Side-chain substitutions in a nanobody directed at an Acaryochloris conserved domain protein

The target, a conserved domain protein from Acaryochloris (possibly one domain of it): MDMKQLRERLNKRPEEIAVELNVALSTVRNWESGRHEPRLPISEIPQFLKTYQCSLDDAIAAAAASHKKFHGKKQS

The starting nanobody: QVQLQESGGGLVQAGGSLRLSCAASRSIDSLILMNWYRQPPGMQRELVATISSDGSTLYADSVKGRFTISRDRARNTVYLQMNSLKPEDTGVYYCNALEKGDDDDGYDSYWGQGTQVTVSS

In silico complex, binder last:
Amino acid sequence: MDMKQLRERLNKRPEEIAVELNVALSTVRNWESGRHEPRLPISEIPQFLKTYQCSLDDAIAAAAASHKKFHGKKQS
Amino acid sequence: QVQLQESGGGLVQAGGSLRLSCAASRSIDSLILMNWYRQPPGMQRELVATISSDGSTLYADSVKGRFTISRDRARNTVYLQMNSLKPEDTGVYYCNALEKGDDDDGYDSYWGQGTQVTVSS
């Protein structure tokens, strides 16, 4: 499961995530494209997991999947 | 347009099992992902399980270890195997499918009509 799928499965638009997490829309889009991985203070992790309705392990796997897709598949 | 039809709901005793099916009107290979949602009586609809196009799955904490989402690509059907059922699993279960929309961030979302699951104590 990648970052875009984490959002999509909730039937949410990227704008909704951005509002819930108080981040720029471009931040959410960069997570989903894999250009950037999420980098959060420890204090913000509970809200991140609540917004995406996932475990920390699911979030780690999704961030890694998106990052790998951005960097790995474009080299082929 | 994707048409979804759920089946397999019913009345079951606590501790029992049911298998729900969701037949899609066209190939599920073209979909981004498929979900099972449920709506308990008097409550809002909640996500239960997801299966993505690459076969990866994700479950709500309340059903982990008891429910399994799977698919049969040849039959364009997604299943939800529900074991160790509890009264709190009672609700209308909906199949949901997402297809990539026309814009980069968009998706088209399709819903079945739902199937009732009732778990008696």

Residues are numbered sequentially along each chain, not by an antibody scheme. All structures and binding effects came from computation rather than experiment.

The site centred on the target's N-terminal helix and the loop after it. Binder Ile32, Leu33 and Leu98 lay against target Glu8. Target Arg9 was surrounded by binder Leu33, Leu47, Thr50 and Leu58, and its backbone hydrogen-bonded to binder Asn35 and Tyr37. Several polar binder residues engaged target Asn11, while Asp105 of CDR3 formed a salt bridge with target Arg29.

1. The first candidate changed leucine 33 to aspartate in CDR1 and leucine 58 to valine in CDR2. Predicted affinity was far lower, and the starting design was retained. Leu33 had rested against target Gln5, Glu8 and Arg9, and Leu58 against target Met1, Arg9 and Asp58. The candidate could not be placed reliably. A carboxylate near target Glu8 and a shorter side chain at binder position 58 were both plausible liabilities.

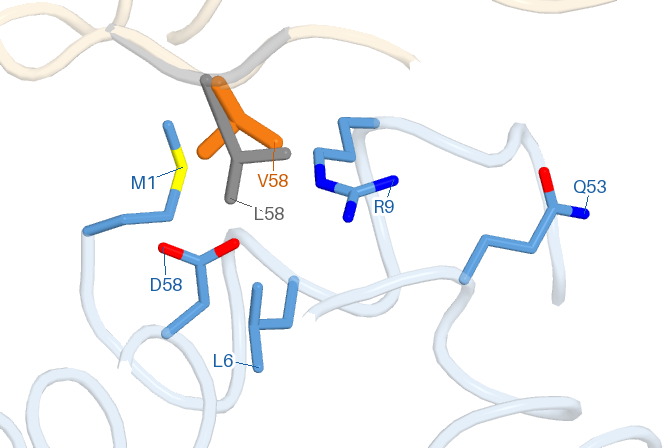
Leucine 58 to valine, overlaid on the earlier pose, with the old side chain gray, the new one orange, and target Met1, Leu6, Arg9, Gln53 and Asp58 blue. Throughout, dashed lines are the polar contacts of just the one model drawn; the description keeps to bonds found in a majority of the models.

2. In CDR3, aspartate 103 to glutamine was paired with aspartate 105 to tyrosine. Predicted binding was greatly reduced, and neither was kept. Asp103 had only grazed target Arg13, but Asp105 had lain against target Pro14 and paired with Arg29. No dependable pose emerged; removing two negative charges probably weakened the attraction to this basic patch.

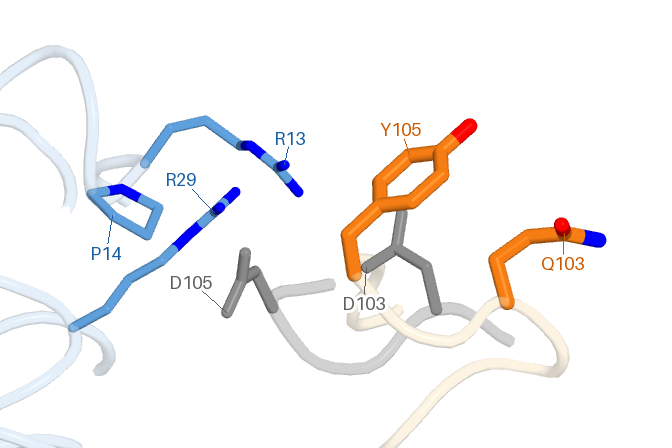
Aspartate 103 to glutamine and aspartate 105 to tyrosine, overlaid on the earlier pose near target Arg13, Pro14 and Arg29.

3. Leucine 98 to aspartate and tyrosine 107 to lysine, both in CDR3, were predicted to destabilize the complex severely and were dropped. Leu98 had covered target Glu8, while Tyr107 had hydrogen-bonded to the backbone of target Asn11 and Lys12. The new arrangement was too uncertain to describe, though burying charges in place of largely nonpolar groups is often costly.

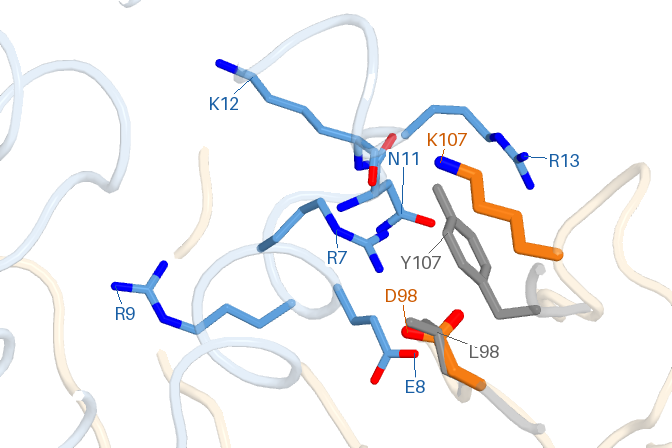
Leucine 98 to aspartate and tyrosine 107 to lysine, overlaid on the earlier pose near target Glu8, Arg9, Asn11 and Lys12.

4. Changing threonine 57 to isoleucine in CDR2 improved predicted binding, making this the best design so far. Either side chain only brushed target Met1, but neighbouring binder Ser56 now settled against that methionine. The benefit may therefore have been indirect, through a small adjustment of the loop.

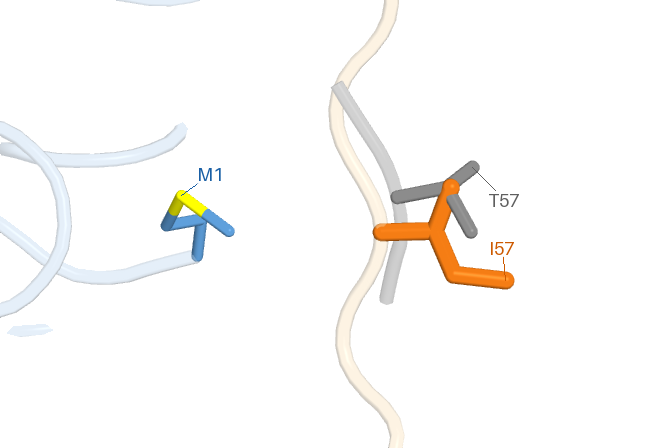
Threonine 57 to isoleucine beside target Met1.

5. With leucine 33 to glycine, the nanobody was predicted to bind far more weakly, so leucine stayed. It had packed against target Glu8 and Arg9, whereas glycine made no lasting contact. Binder Leu47 also lost its contact with target Arg9, and binder Thr50 with target Met1. Removing the whole side chain probably left a gap and loosened CDR1.

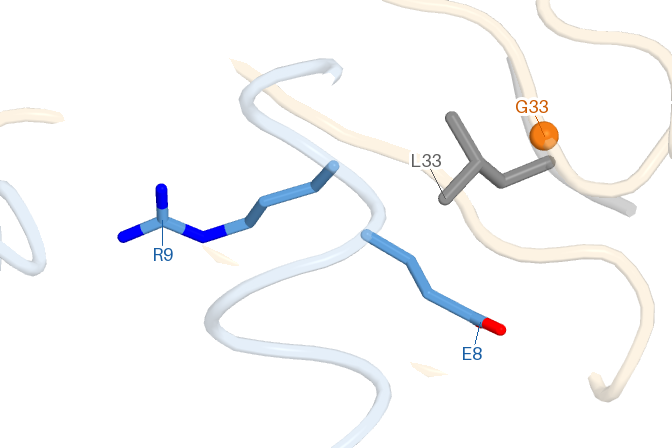
Leucine 33 to glycine beside target Glu8 and Arg9.

6. Lysine 100 to arginine was combined with tyrosine 107 to threonine in CDR3. Predicted affinity was higher, and both joined Ile57 in the best design so far. Lys100 had had no stable partner, but arginine formed a salt bridge with target Glu8, despite approaching the target's positive Lys4. Tyr107, which by then packed against and hydrogen-bonded to target Glu8, gave way to a threonine bonded to target Asn11. The backbone of binder Asp105 also gained a hydrogen bond to target Arg7. The polar partners seemed better matched, although neither substitution could be credited alone.

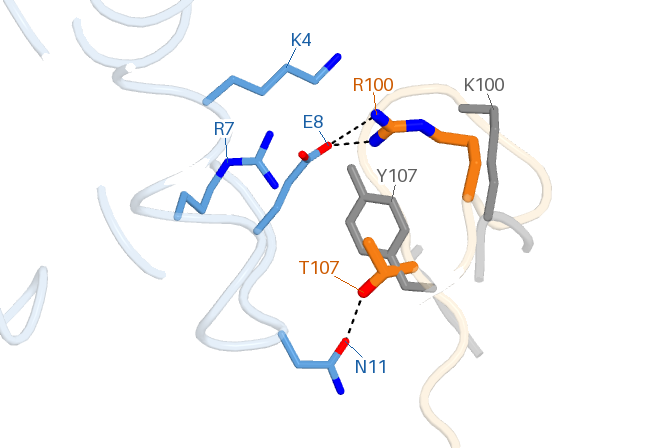
Lysine 100 to arginine and tyrosine 107 to threonine, with target Lys4, Arg7, Glu8 and Asn11.

7. Isoleucine 32 to leucine in CDR1 left predicted binding essentially unchanged and was not adopted. Isoleucine had packed against target Glu8, while its isomer only skimmed it, a difference that apparently mattered little.

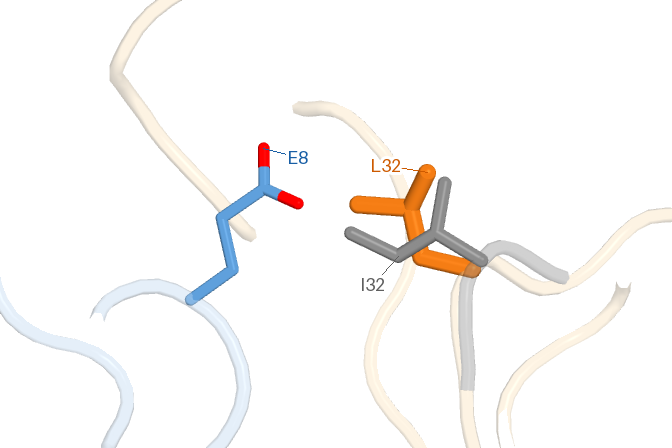
Isoleucine 32 to leucine beside target Glu8.

8. Asparagine 35 to glycine in CDR1, together with threonine 50 to isoleucine in CDR2, was predicted to diminish binding sharply. The pair was discarded. Glycine gave up the hydrogen bond to the backbone of target Arg9, and binder Leu47 and Leu58 lost their packing against that arginine. Ile50 touched target Met1 and Arg9 as threonine had. The missing bond was a likely cause, but isoleucine may have contributed.

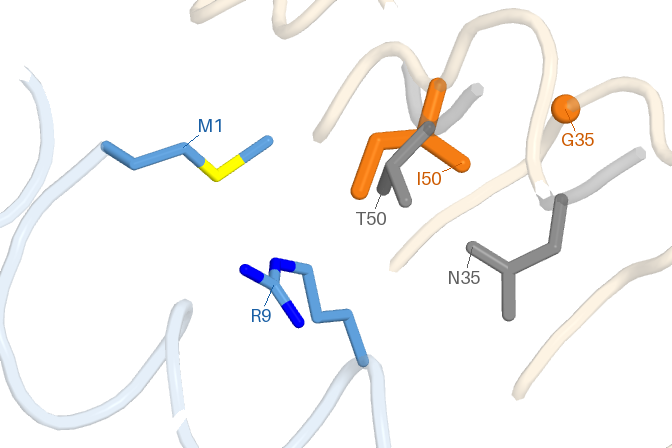
Asparagine 35 to glycine and threonine 50 to isoleucine, with target Met1 and Arg9.

9. The candidate carrying leucine 33 to alanine and leucine 98 to isoleucine was predicted to bind more tightly and became the best design so far. Both positions still met target Arg9, although position 33 released target Glu8 and position 98 released target Asn11. Binder Thr50 gained a hydrogen bond to Arg9, and binder Thr107 and Ser109 packed against the released Glu8 and Asn11, respectively. These gains apparently outweighed losses at binder Leu47, Leu58 and Asp104. Unlike glycine, alanine kept a methyl group to offer the arginine, though its effect was not separated from that of Ile98.

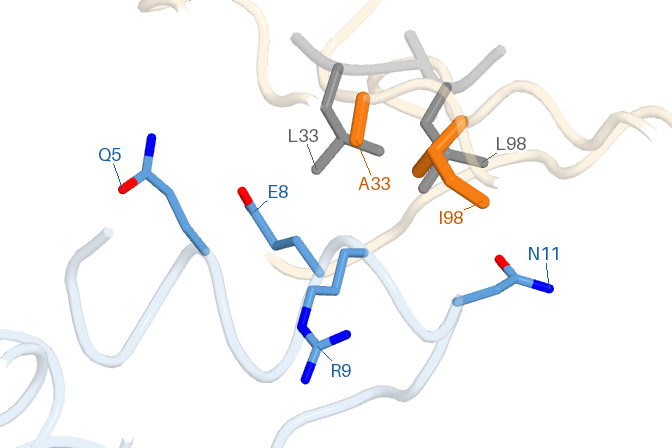
Leucine 33 to alanine and leucine 98 to isoleucine, with target Gln5, Glu8, Arg9 and Asn11.

10. Isoleucine 32 to leucine returned alongside serine 56 to alanine in CDR2. Predicted affinity was about the same, and neither was carried forward. Position 32 still lay against target Glu8 and position 56 against target Met1, suggesting that the serine hydroxyl was dispensable.

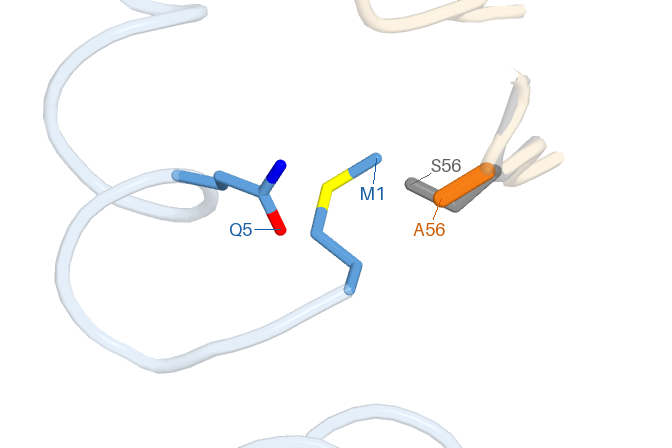
Serine 56 to alanine near target Met1 and Gln5.

11. Tyrosine 59 to glycine in CDR2 and aspartate 108 to proline in CDR3 gave much lower predicted affinity and were set aside. The original residues had made only glancing contact with target Asp58 and Asn11, respectively; glycine kept its slight contact and proline had none. Despite some new contacts elsewhere, target Arg9 lost its hydrogen bond with binder Thr50 and its packing with binder Ile98. Glycine and proline may have disturbed the backbone supporting the interface.

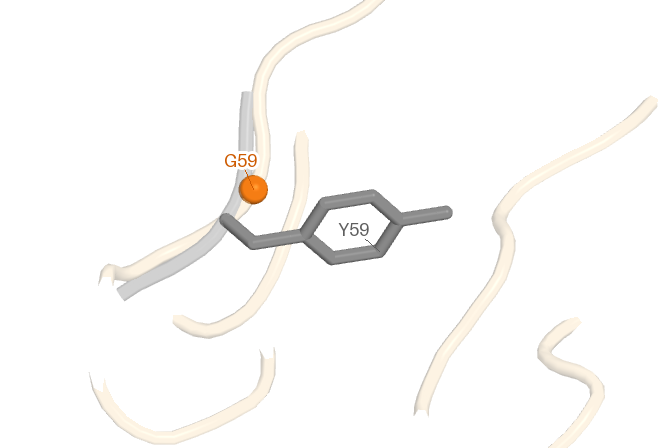
Tyrosine 59 to glycine, with no target residue near enough to be drawn.

12. Isoleucine 32 to tryptophan was predicted to destabilize the complex strongly, so isoleucine remained. The indole still packed against target Glu8, but the bond from binder Thr50 to target Arg9 disappeared. The bulky ring perhaps altered how the target helix was seated.

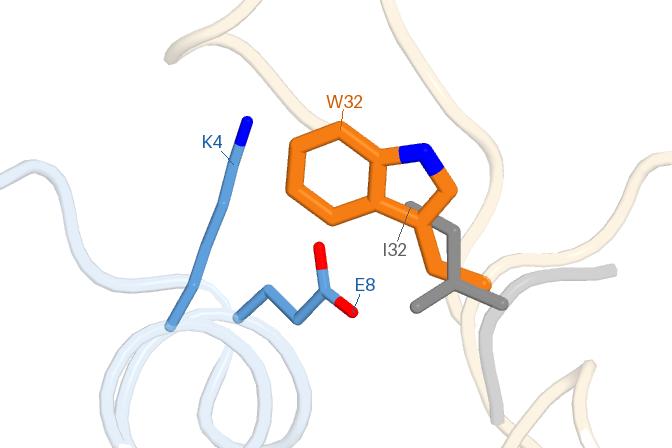
Isoleucine 32 to tryptophan near target Lys4 and Glu8.

13. When isoleucine 32 to tyrosine accompanied arginine 100 to histidine, predicted binding was greatly reduced, and both were rejected. Tyrosine added packing with target Gln5 and a hydrogen bond to target Glu8. Histidine, usually neutral, offered Glu8 only a hydrogen bond in place of the salt bridge. Target Arg9 lost its packing with binder Ala33 and its bond to binder Thr50. Both aromatic bulk and lost charge could have been responsible.

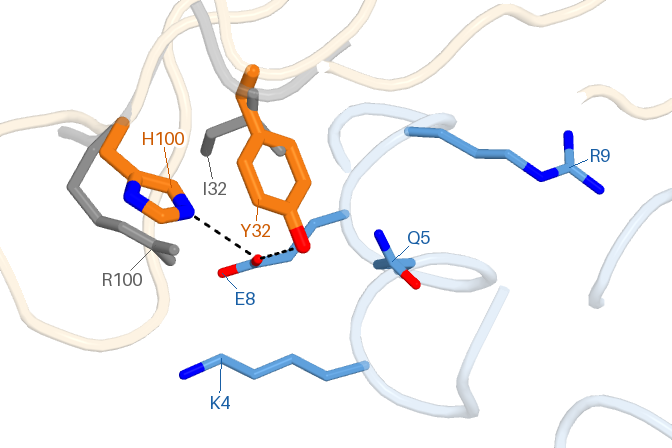
Isoleucine 32 to tyrosine and arginine 100 to histidine, with target Lys4, Gln5, Glu8 and Arg9.

14. Glycine 106 to histidine and threonine 107 to asparagine, in CDR3, lowered predicted affinity and were not kept. Histidine packed against and hydrogen-bonded to target Arg13, which glycine had scarcely reached, but binder Asp103 lost its salt bridge to that residue. Asparagine only brushed target Glu8 and Asn11, both of which threonine had engaged. Hydrogen bonds from binder Thr50 and Asp105 also vanished, so the new contacts seemed a poor exchange.

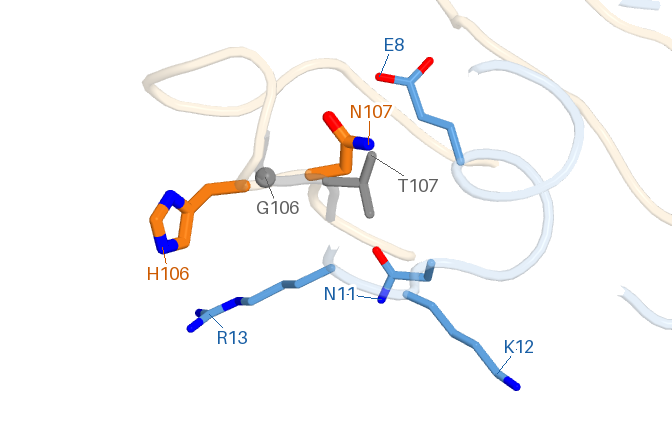
Glycine 106 to histidine and threonine 107 to asparagine, with target Glu8, Asn11, Lys12 and Arg13.

15. After aspartate 108 to tyrosine, predicted binding was effectively unchanged, and aspartate was retained. Both residues merely grazed target Asn11, consistent with a peripheral position. A new hydrogen bond from binder Lys64 to target Ser55 brought no evident advantage.

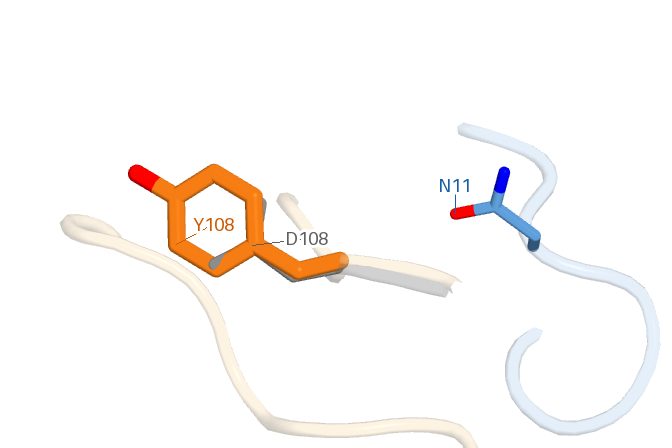
Aspartate 108 to tyrosine near target Asn11.

16. A candidate with threonine 50 to isoleucine and threonine 107 to proline was predicted to bind far more weakly and was discarded. Ile50 still touched target Arg9 but lost the hydrogen bond to it and the contact with target Met1. Pro107 stayed against target Glu8 without bonding to target Asn11. The pose shifted: binder Tyr37 and Asn96 took up Asn11, while binder Ala33, Asp54 and Ser56 lost contacts. Loss of the two hydroxyls, or proline's rigidity, may have driven the movement.

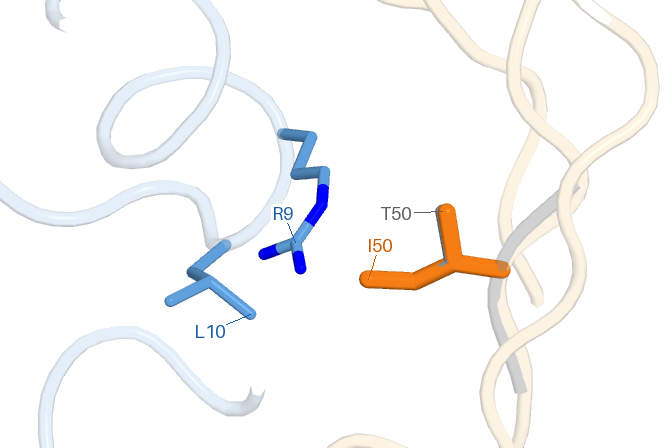
Threonine 50 to isoleucine near target Arg9 and Leu10, with the old binder overlaid on the new pose.

17. Leucine 58 to histidine with aspartate 105 to glutamine was predicted to diminish binding greatly, and neither was adopted. Histidine kept leucine's contacts, adding packing with target Arg9 and a hydrogen bond to target Asp58. Glutamine still met target Arg7 and Pro14 but lacked the salt bridge to Arg29, and binder Thr50 lost its bond to target Arg9. As in candidate 2, the missing charge was a plausible but unisolated cause.

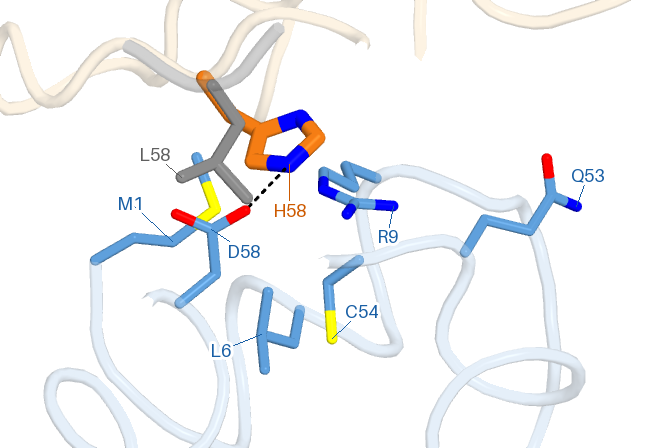
Leucine 58 to histidine among target Met1, Leu6, Arg9, Gln53, Cys54 and Asp58.

The best design overall was candidate 9, with far higher predicted affinity than the starting nanobody and a confidently modelled interface. It carried five substitutions: leucine 33 to alanine, threonine 57 to isoleucine, leucine 98 to isoleucine, lysine 100 to arginine and tyrosine 107 to threonine.

Its sequence: QVQLQESGGGLVQAGGSLRLSCAASRSIDSLIAMNWYRQPPGMQRELVATISSDGSILYADSVKGRFTISRDRARNTVYLQMNSLKPEDTGVYYCNAIERGDDDDGTDSYWGQGTQVTVSS

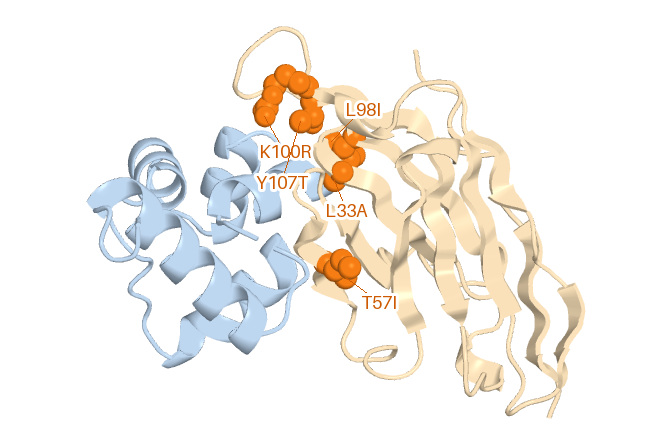
The whole final complex, with the target pale blue, the binder pale orange and the side chains that differ from the start as orange spheres.

The predictions favored a binder that cradled target Arg9 with compact nonpolar residues, Ala33 and Ile98, and hydrogen-bonding ones, Asn35 and Thr50. Target Glu8 was best served by an aliphatic residue at binder position 32 and arginine at 100, with binder Thr107 bridging to target Asn11. The acidic binder residues Asp103, Asp104 and Asp105 complemented target Arg13, Lys4 and Arg29, respectively. Near target Met1, the predictions favored isoleucine at binder position 57 and accepted serine or alanine at 56.

They disfavored aromatic bulk at binder position 32 and glycine at 33. On the less direct evidence of paired substitutions, they also argued against aspartate at 33 or 98, losing the hydroxyl at 50 or the charge at 100 or 105, and introducing glycine at 35 or 59 or proline at 107 or 108.